The target is a PatA-like N-terminal domain-containing protein from Leptolyngbyaceae.

Target sequence: MNPEMTKLTHDLMALSQQRATGELVVRYKNEAVPAWKLYFYMGRLVYATGGSHSVRRWYRAIKQHCPDLLNSSWLNNANATEQPWEVDLLNQMVAQNLITTAQAKLITQSIVQEVMFALIEETVPDQSVETQCQNCPT

Starting minibinder sequence: MSPKEERKTAESLFKLIKVLADAFSDEGSKKQDKEFQLKFLKVGIRKAKKLGSKEAAEELEKEFYKVKNQ

Predicted structure:
């Protein structure tokens, strides 16, 4: 084990190597900032959310990939019933033919990319972070 | 930053960037993957410069041009 590696990097490498499925919660020492949540399926990062600006990030992705829904009555009245709320809304939008599965993938990719960029900008290599993996193999 | 601290920063930042990009890399077309990888590396280069690690910036710049020339 590399003693200079951050806990976040170590946990990510382990999830990838074990092809784990689950949720990795990343929390920095500043408890006022909402945690990041990374979702893995078979070692792949399939979704990511959390942090301070999740709602703005969501609407930015909508504006980029399906702008006709921006300010629509459907989106203004939508209610998520499952977490993560963004994925639940995307599934509803696809099920109601408001977007295609290709558009849902593009929106998901934009959101995950923004979280990845934010993680790099806010994470220093030696920073103390608390991580918790839920539903991961032991 | 000392040379030892620069090396530690470079190794840690490079590994974090690679593990995140690799976990995400099965997405979409190869053109979109390349564009994302280049953008992600640019953010890493800015981070390395902000941290004062010349070694990290140089290593990430080498990786940037490797991906760009693929």

All structures and outcomes described here are computed predictions, and none has been checked by experiment.

The first variant makes the change A23I in the binder's first helix, where the alanine forms a backbone-to-backbone hydrogen bond with target L45. This is predicted to improve binding greatly, and the variant becomes the running best. Isoleucine keeps the hydrogen bond and rests its side chain against target F40 and L45, probably filling hydrophobic space that alanine leaves empty. Elsewhere, the packing shifts, binder E27 gains a salt bridge to target R19, and binder K39 gains a hydrogen bond to target Q113.

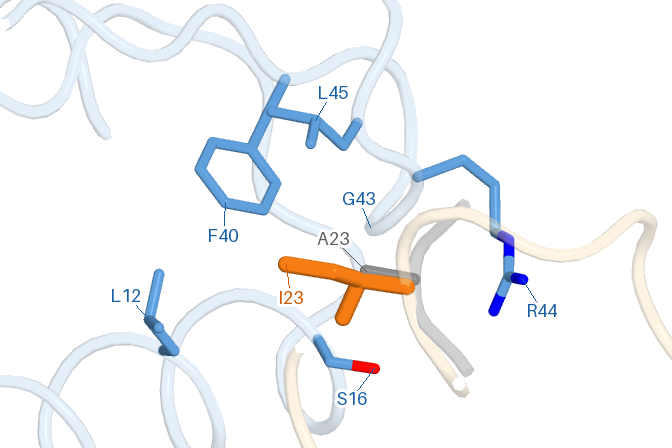
A23I near target F40 and L45, with the old side chain in gray, the new one in orange and target residues in blue. Dashes in these pictures mark polar contacts in a single prediction; the text goes by what most predictions agree on, which may be fewer bonds.

Next, L16M replaces a first-helix leucine that lies against target L8 and T123. Predicted binding is about the same, so the leucine stays. Methionine keeps both partners and also reaches target I120, which suggests that either hydrophobic side chain serves here and that an added contact need not bring a gain.

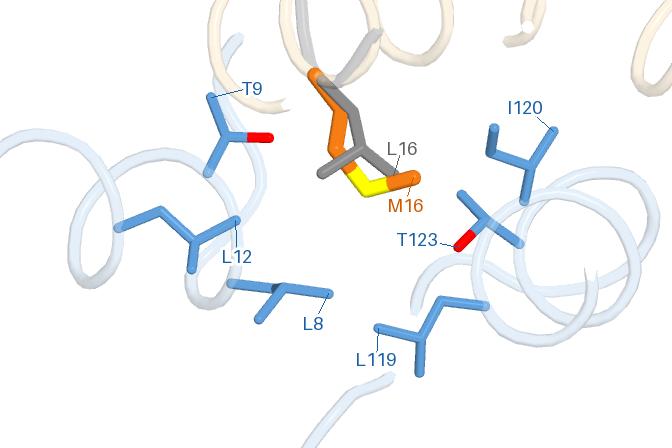
L16M beside target L8, I120 and T123.

I17V+L20K alters two first-helix residues: I17 touches target I120, and L20 touches target M116 and I120. The pair is predicted to impair binding severely and is dropped. The variant cannot be placed reliably on the target, so its contacts are unknown. Burying a charged lysine among hydrophobic side chains is a plausible cause, though the shorter valine may contribute.

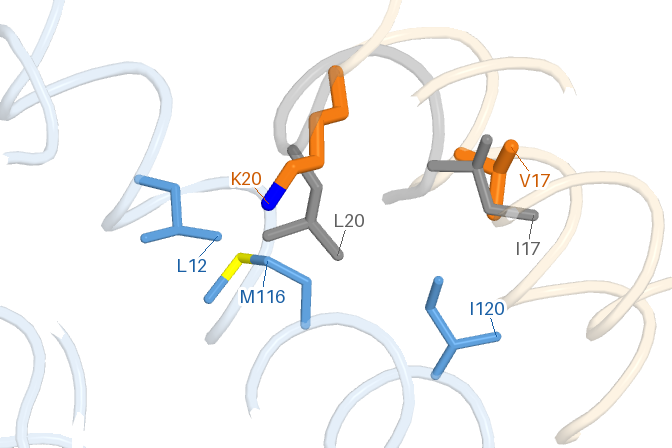
I17V+L20K overlaid on the earlier design's pose, with target L12, M116 and I120.

L20Q changes only the leucine that meets target M116 and I120. A large loss of binding is predicted, and the running best stands. Again, no trustworthy bound arrangement emerges. Glutamine is uncharged and roughly leucine's size, so the likely problem is polarity: its amide would give up water without finding good hydrogen-bond partners on this greasy surface.

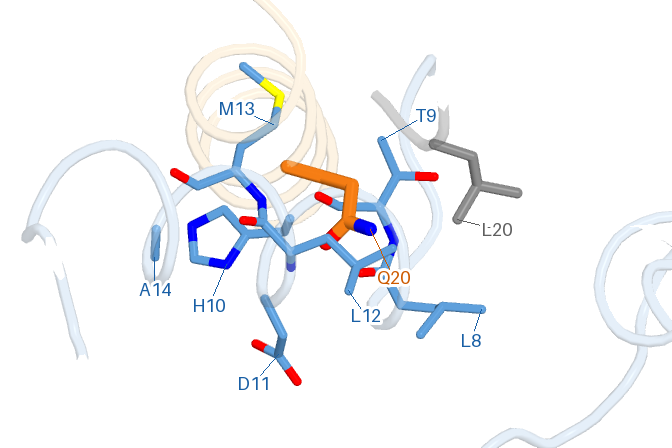
L20Q superimposed on the earlier design's pose, with target residues L8 through A14.

In E11R+K15D, two charges on the first helix are reversed. E11 has no lasting contact with the target, and K15 only grazes target T9. Together the changes are predicted to improve binding, and both enter the running best. R11 still has no steady partner, while D15 brushes target N2 and T9. Binder L16 gains contact with target I120, and binder K47 loses contact with target V124. These small shifts do not explain the gain, and neither change can be credited alone.

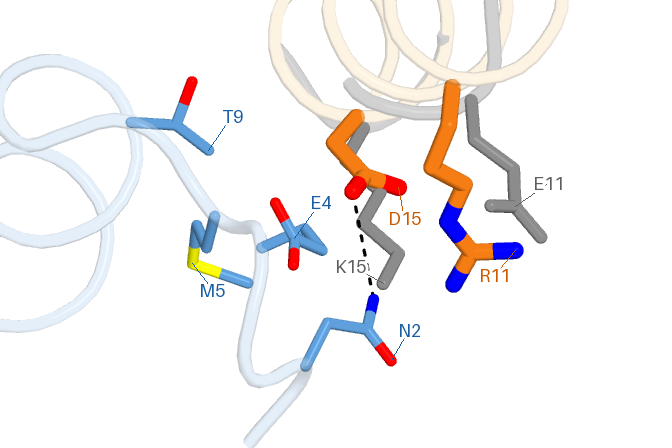
E11R+K15D with target N2, E4, M5 and T9.

S12R puts a long, positive side chain in place of a first-helix serine that lightly touches target T6 and T123. Binding is predicted to stay much as it is, and the change is not kept. The arginine leans on target T6 and forms a salt bridge with target D126. The cost of ordering and partly dehydrating a flexible side chain may cancel what these contacts offer.

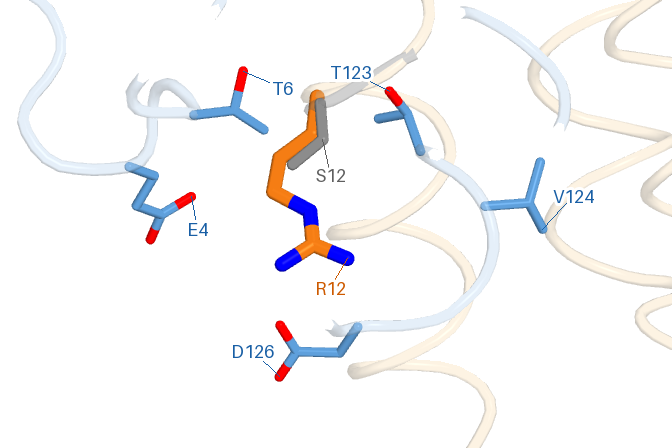
S12R near target T6, T123 and D126.

F40V+R46H moves to the second helix, where binder F40 covers target M116, F117 and I120, and binder R46 forms a salt bridge with target E121. This variant is predicted to impair binding greatly and is set aside. Valine no longer reaches target M116, and histidine barely meets target E121. The links from binder E27 to target R19 and from binder K39 to target Q113 also vanish, although some packing appears elsewhere. Reduced hydrophobic bulk, the lost pairing with E121, or both could be responsible.

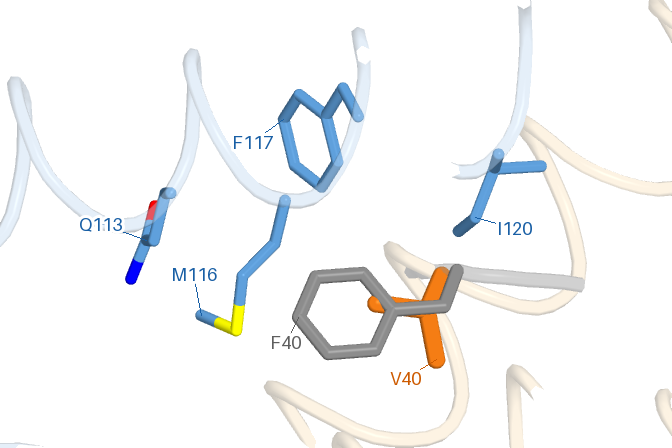
F40V among target Q113, M116, F117 and I120.

I23Y+G44V enlarges a residue on each helix. Binder I23 sits against target F40 and L45, while binder G44 just skims target I120. Predicted binding falls sharply, so neither change is carried forward. There is no dependable model of this complex, but crowding is a reasonable guess: tyrosine may be too large for the isoleucine's niche, and valine adds a branched side chain where there was none.

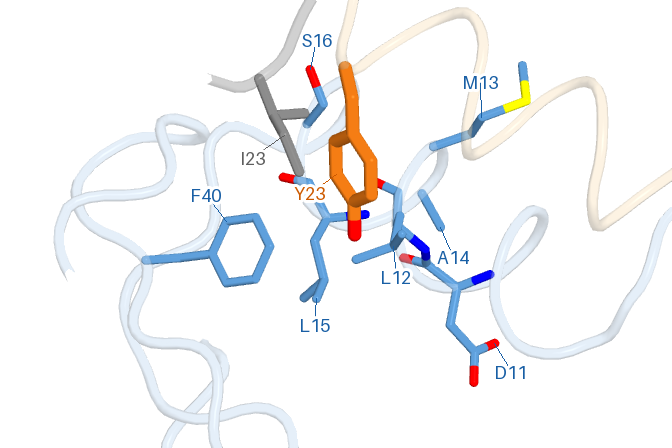
I23Y laid onto the earlier design's pose, near target L12, S16 and F40.

With F40L, the binder phenylalanine that spans target M116, F117 and I120 becomes leucine. The prediction is essentially unchanged binding, and the running best keeps phenylalanine. Leucine holds target F117 and I120, while binder F24 picks up target M116, perhaps compensating. The polar links made by binder E27 and K39 disappear here too, so their loss alone is unlikely to explain F40V+R46H. Valine's smaller size and the loss of R46 remain candidates.

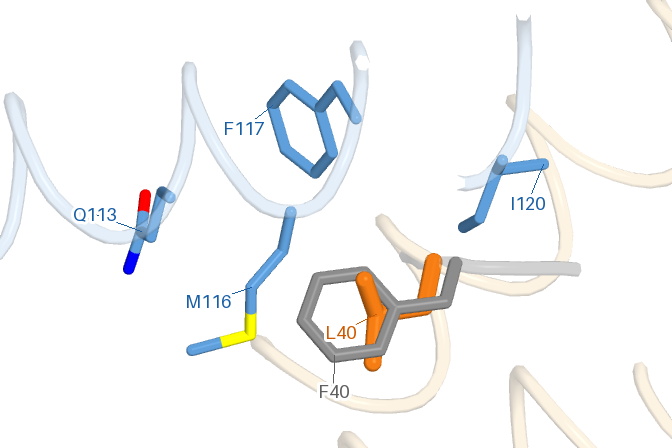
F40L with target M116, F117 and I120.

F36Y adds a hydroxyl to a second-helix ring that has only glancing contact with target Q113. It is predicted to make little difference to binding and is not adopted. Tyrosine touches Q113 just as lightly, suggesting that the hydroxyl finds neither a useful partner nor an obstacle.

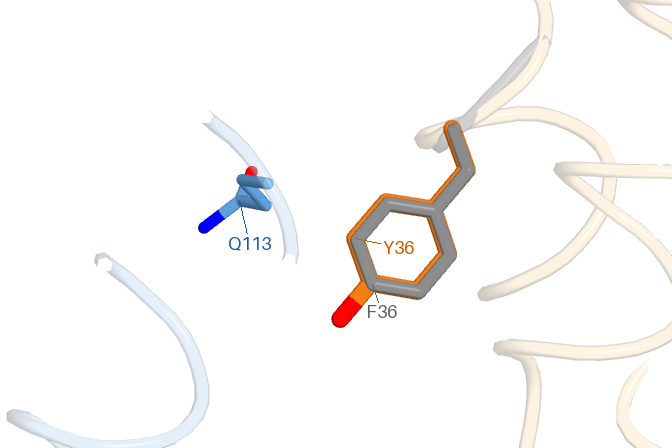
F36Y next to target Q113.

L20V shortens the first-helix leucine lying on target M116 and I120 while keeping it hydrophobic. The change is predicted to impair binding strongly, and leucine is retained. Valine touches M116 but loses I120. Binder E27 and K39 lose their polar links, while binder D26 gains a salt bridge to target K105. Taken with L20Q, this suggests that position 20 needs leucine's reach and shape as well as its nonpolar character.

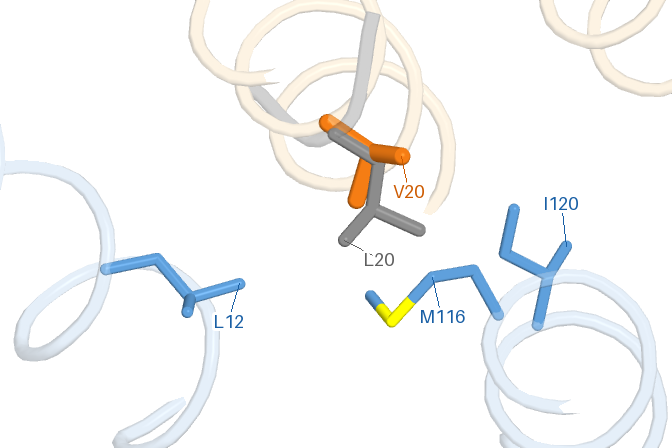
L20V facing target L12, M116 and I120.

R46Q+K47N removes two positive charges from the second helix. R46 pairs with the charge of target E121, and K47 lies along that glutamate and hydrogen-bonds to its backbone. Much weaker binding is predicted, so the variant is discarded. Q46 has no stable target contact, and N47 still touches E121 but lacks the hydrogen bond. Long, basic side chains seem to suit this acidic spot. Both variants that replace R46 fare badly, although neither isolates its role.

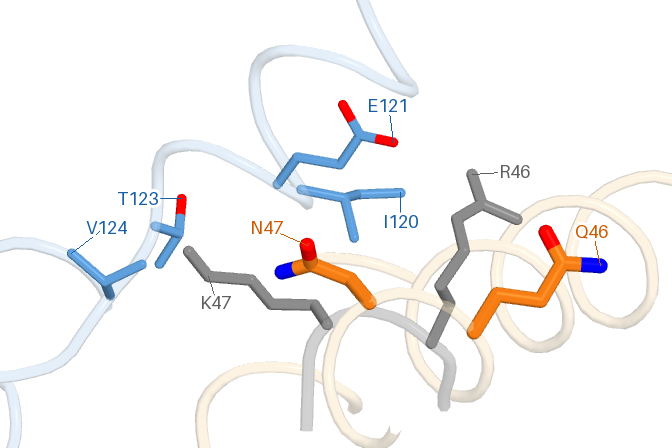
R46Q+K47N around target I120, E121 and T123.

I23F places an aromatic ring where binder I23 contacts target F40 and L45 and hydrogen-bonds to the L45 backbone. This is predicted to impair binding substantially, leaving the running best in place. The ring touches target L12 and S16 as well as F40 and L45, but the backbone bond is gone. So are the hydrogen bonds from the backbones of binder D22 and S25 to target R44, and the binder E27 salt bridge. The ring probably props this end of the helix away from the target.

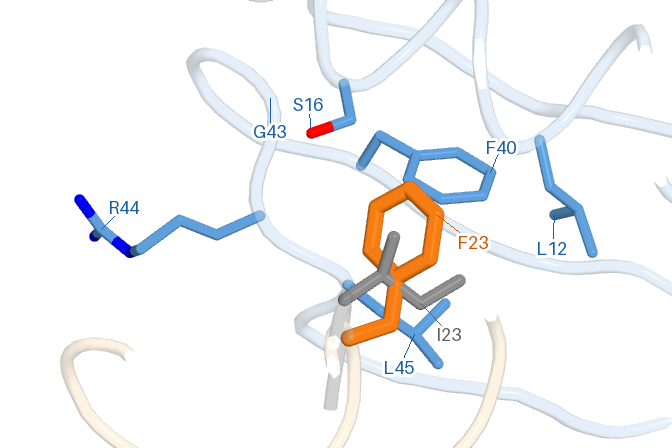
I23F among target L12, S16, F40, R44 and L45.

I23W tries a still larger ring in place of the same isoleucine, beside target F40 and L45. Here too, predicted binding drops steeply, and isoleucine stays. Tryptophan contacts target L12, F40 and L45, but the backbone bond to L45 is lost, along with the polar links of binder D22, E27 and K39. The series points to a size optimum, with alanine too small and aromatic rings too bulky to let the backbones meet.

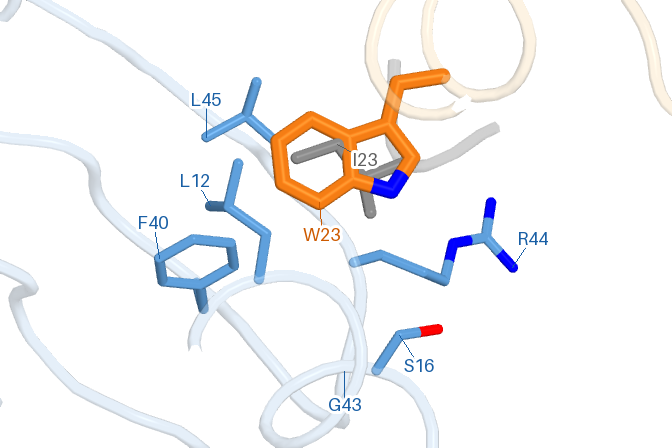
I23W with target L12, F40, R44 and L45.

Early in the first helix, T9I replaces a threonine that only just reaches target P125. The change is predicted to improve binding and joins the running best. Isoleucine settles against T123, V124 and P125 in a target loop, and binder L51 also comes into contact with P125. Trading a hydroxyl for a larger hydrocarbon group likely gives the loop's nonpolar atoms a better surface to rest on.

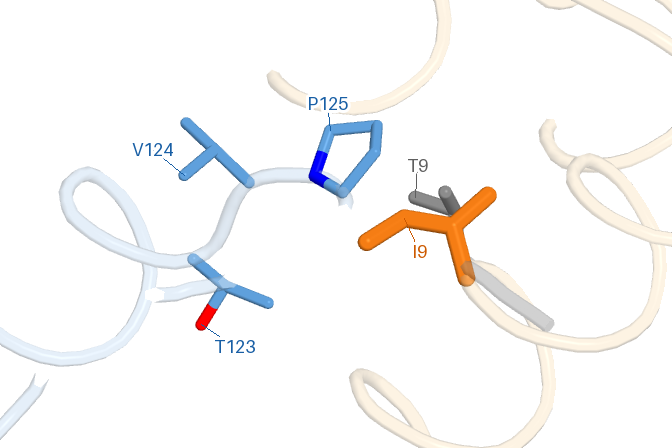
T9I against target T123, V124 and P125.

K8E reverses the charge of a first-helix lysine in slight contact with target E4 and D126. It is predicted to impair binding, so the lysine remains. Glutamate makes no persistent target contact, and binder I9 loses target V124, despite contacts gained elsewhere. Repulsion from the two acidic target residues is a likely cause, since charges can interact without close packing.

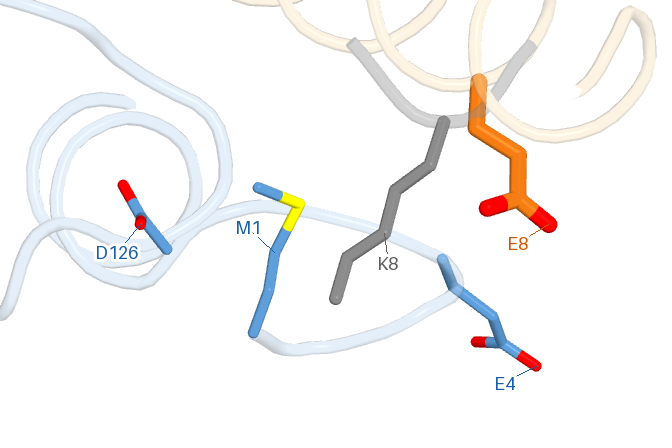
K8E near target M1, E4 and D126.

K4A trims a lysine near the start of the first helix that has no regular partner on the target. Predicted binding hardly moves, and the change is not kept. Alanine likewise makes no steady contact, as expected for a position outside the interface.

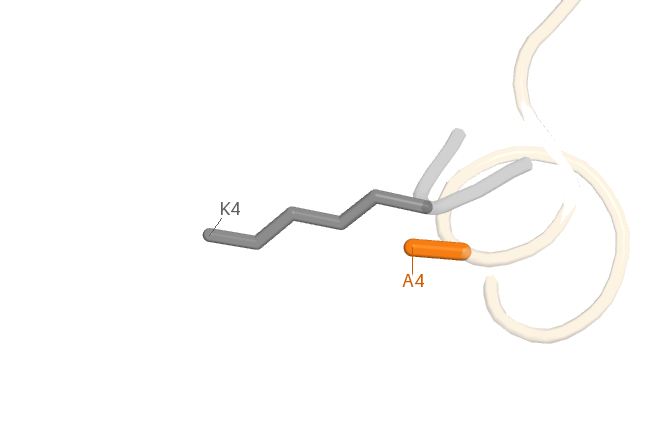
K4A on the binder, with no target residue close enough to be drawn.

The overall best design is A23I+E11R+K15D+T9I. It is predicted to bind far better than the starting design, and its interface is modelled with confidence.

Final sequence: MSPKEERKIARSLFDLIKVLADIFSDEGSKKQDKEFQLKFLKVGIRKAKKLGSKEAAEELEKEFYKVKNQ

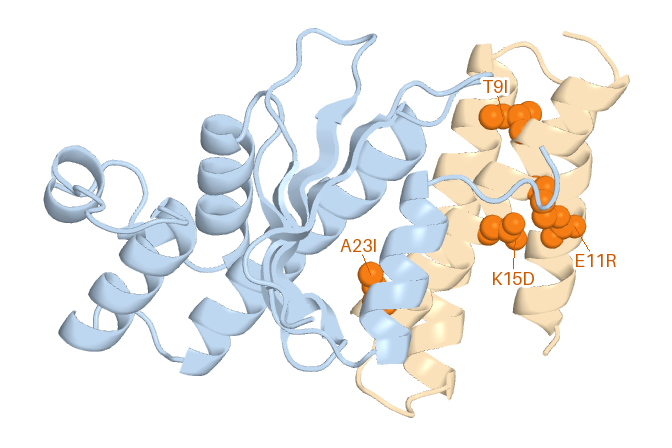
The whole final complex, with the target in pale blue, the binder in pale orange and side chains that differ from the start as orange spheres.

The predictions favor a binder that meets this target's hydrophobic surface with aliphatic side chains of closely matched size. The clearest preferences are isoleucine at binder position 23, against target F40 and L45 with the backbone hydrogen bond intact, and leucine at position 20, across target M116 and I120. Isoleucine at position 9 adds packing on the target loop from T123 to P125. There is more freedom at binder position 16, which accepts leucine or methionine, and at position 40, which accepts phenylalanine or leucine. Binder I17, V19, F24 and V43 also line the modelled interface, though none is varied alone.

Around this core, the predictions favor long, positive side chains at binder positions 46 and 47 near target E121, lysine over glutamate at position 8, and the combination of R11 and D15. They disfavor aromatic rings at position 23, polar or shorter residues at position 20, and valine at 40 combined with histidine at 46. Extra contacts appear to be worth little when the side chain making them disrupts the backbone hydrogen bonds around target R44 and L45.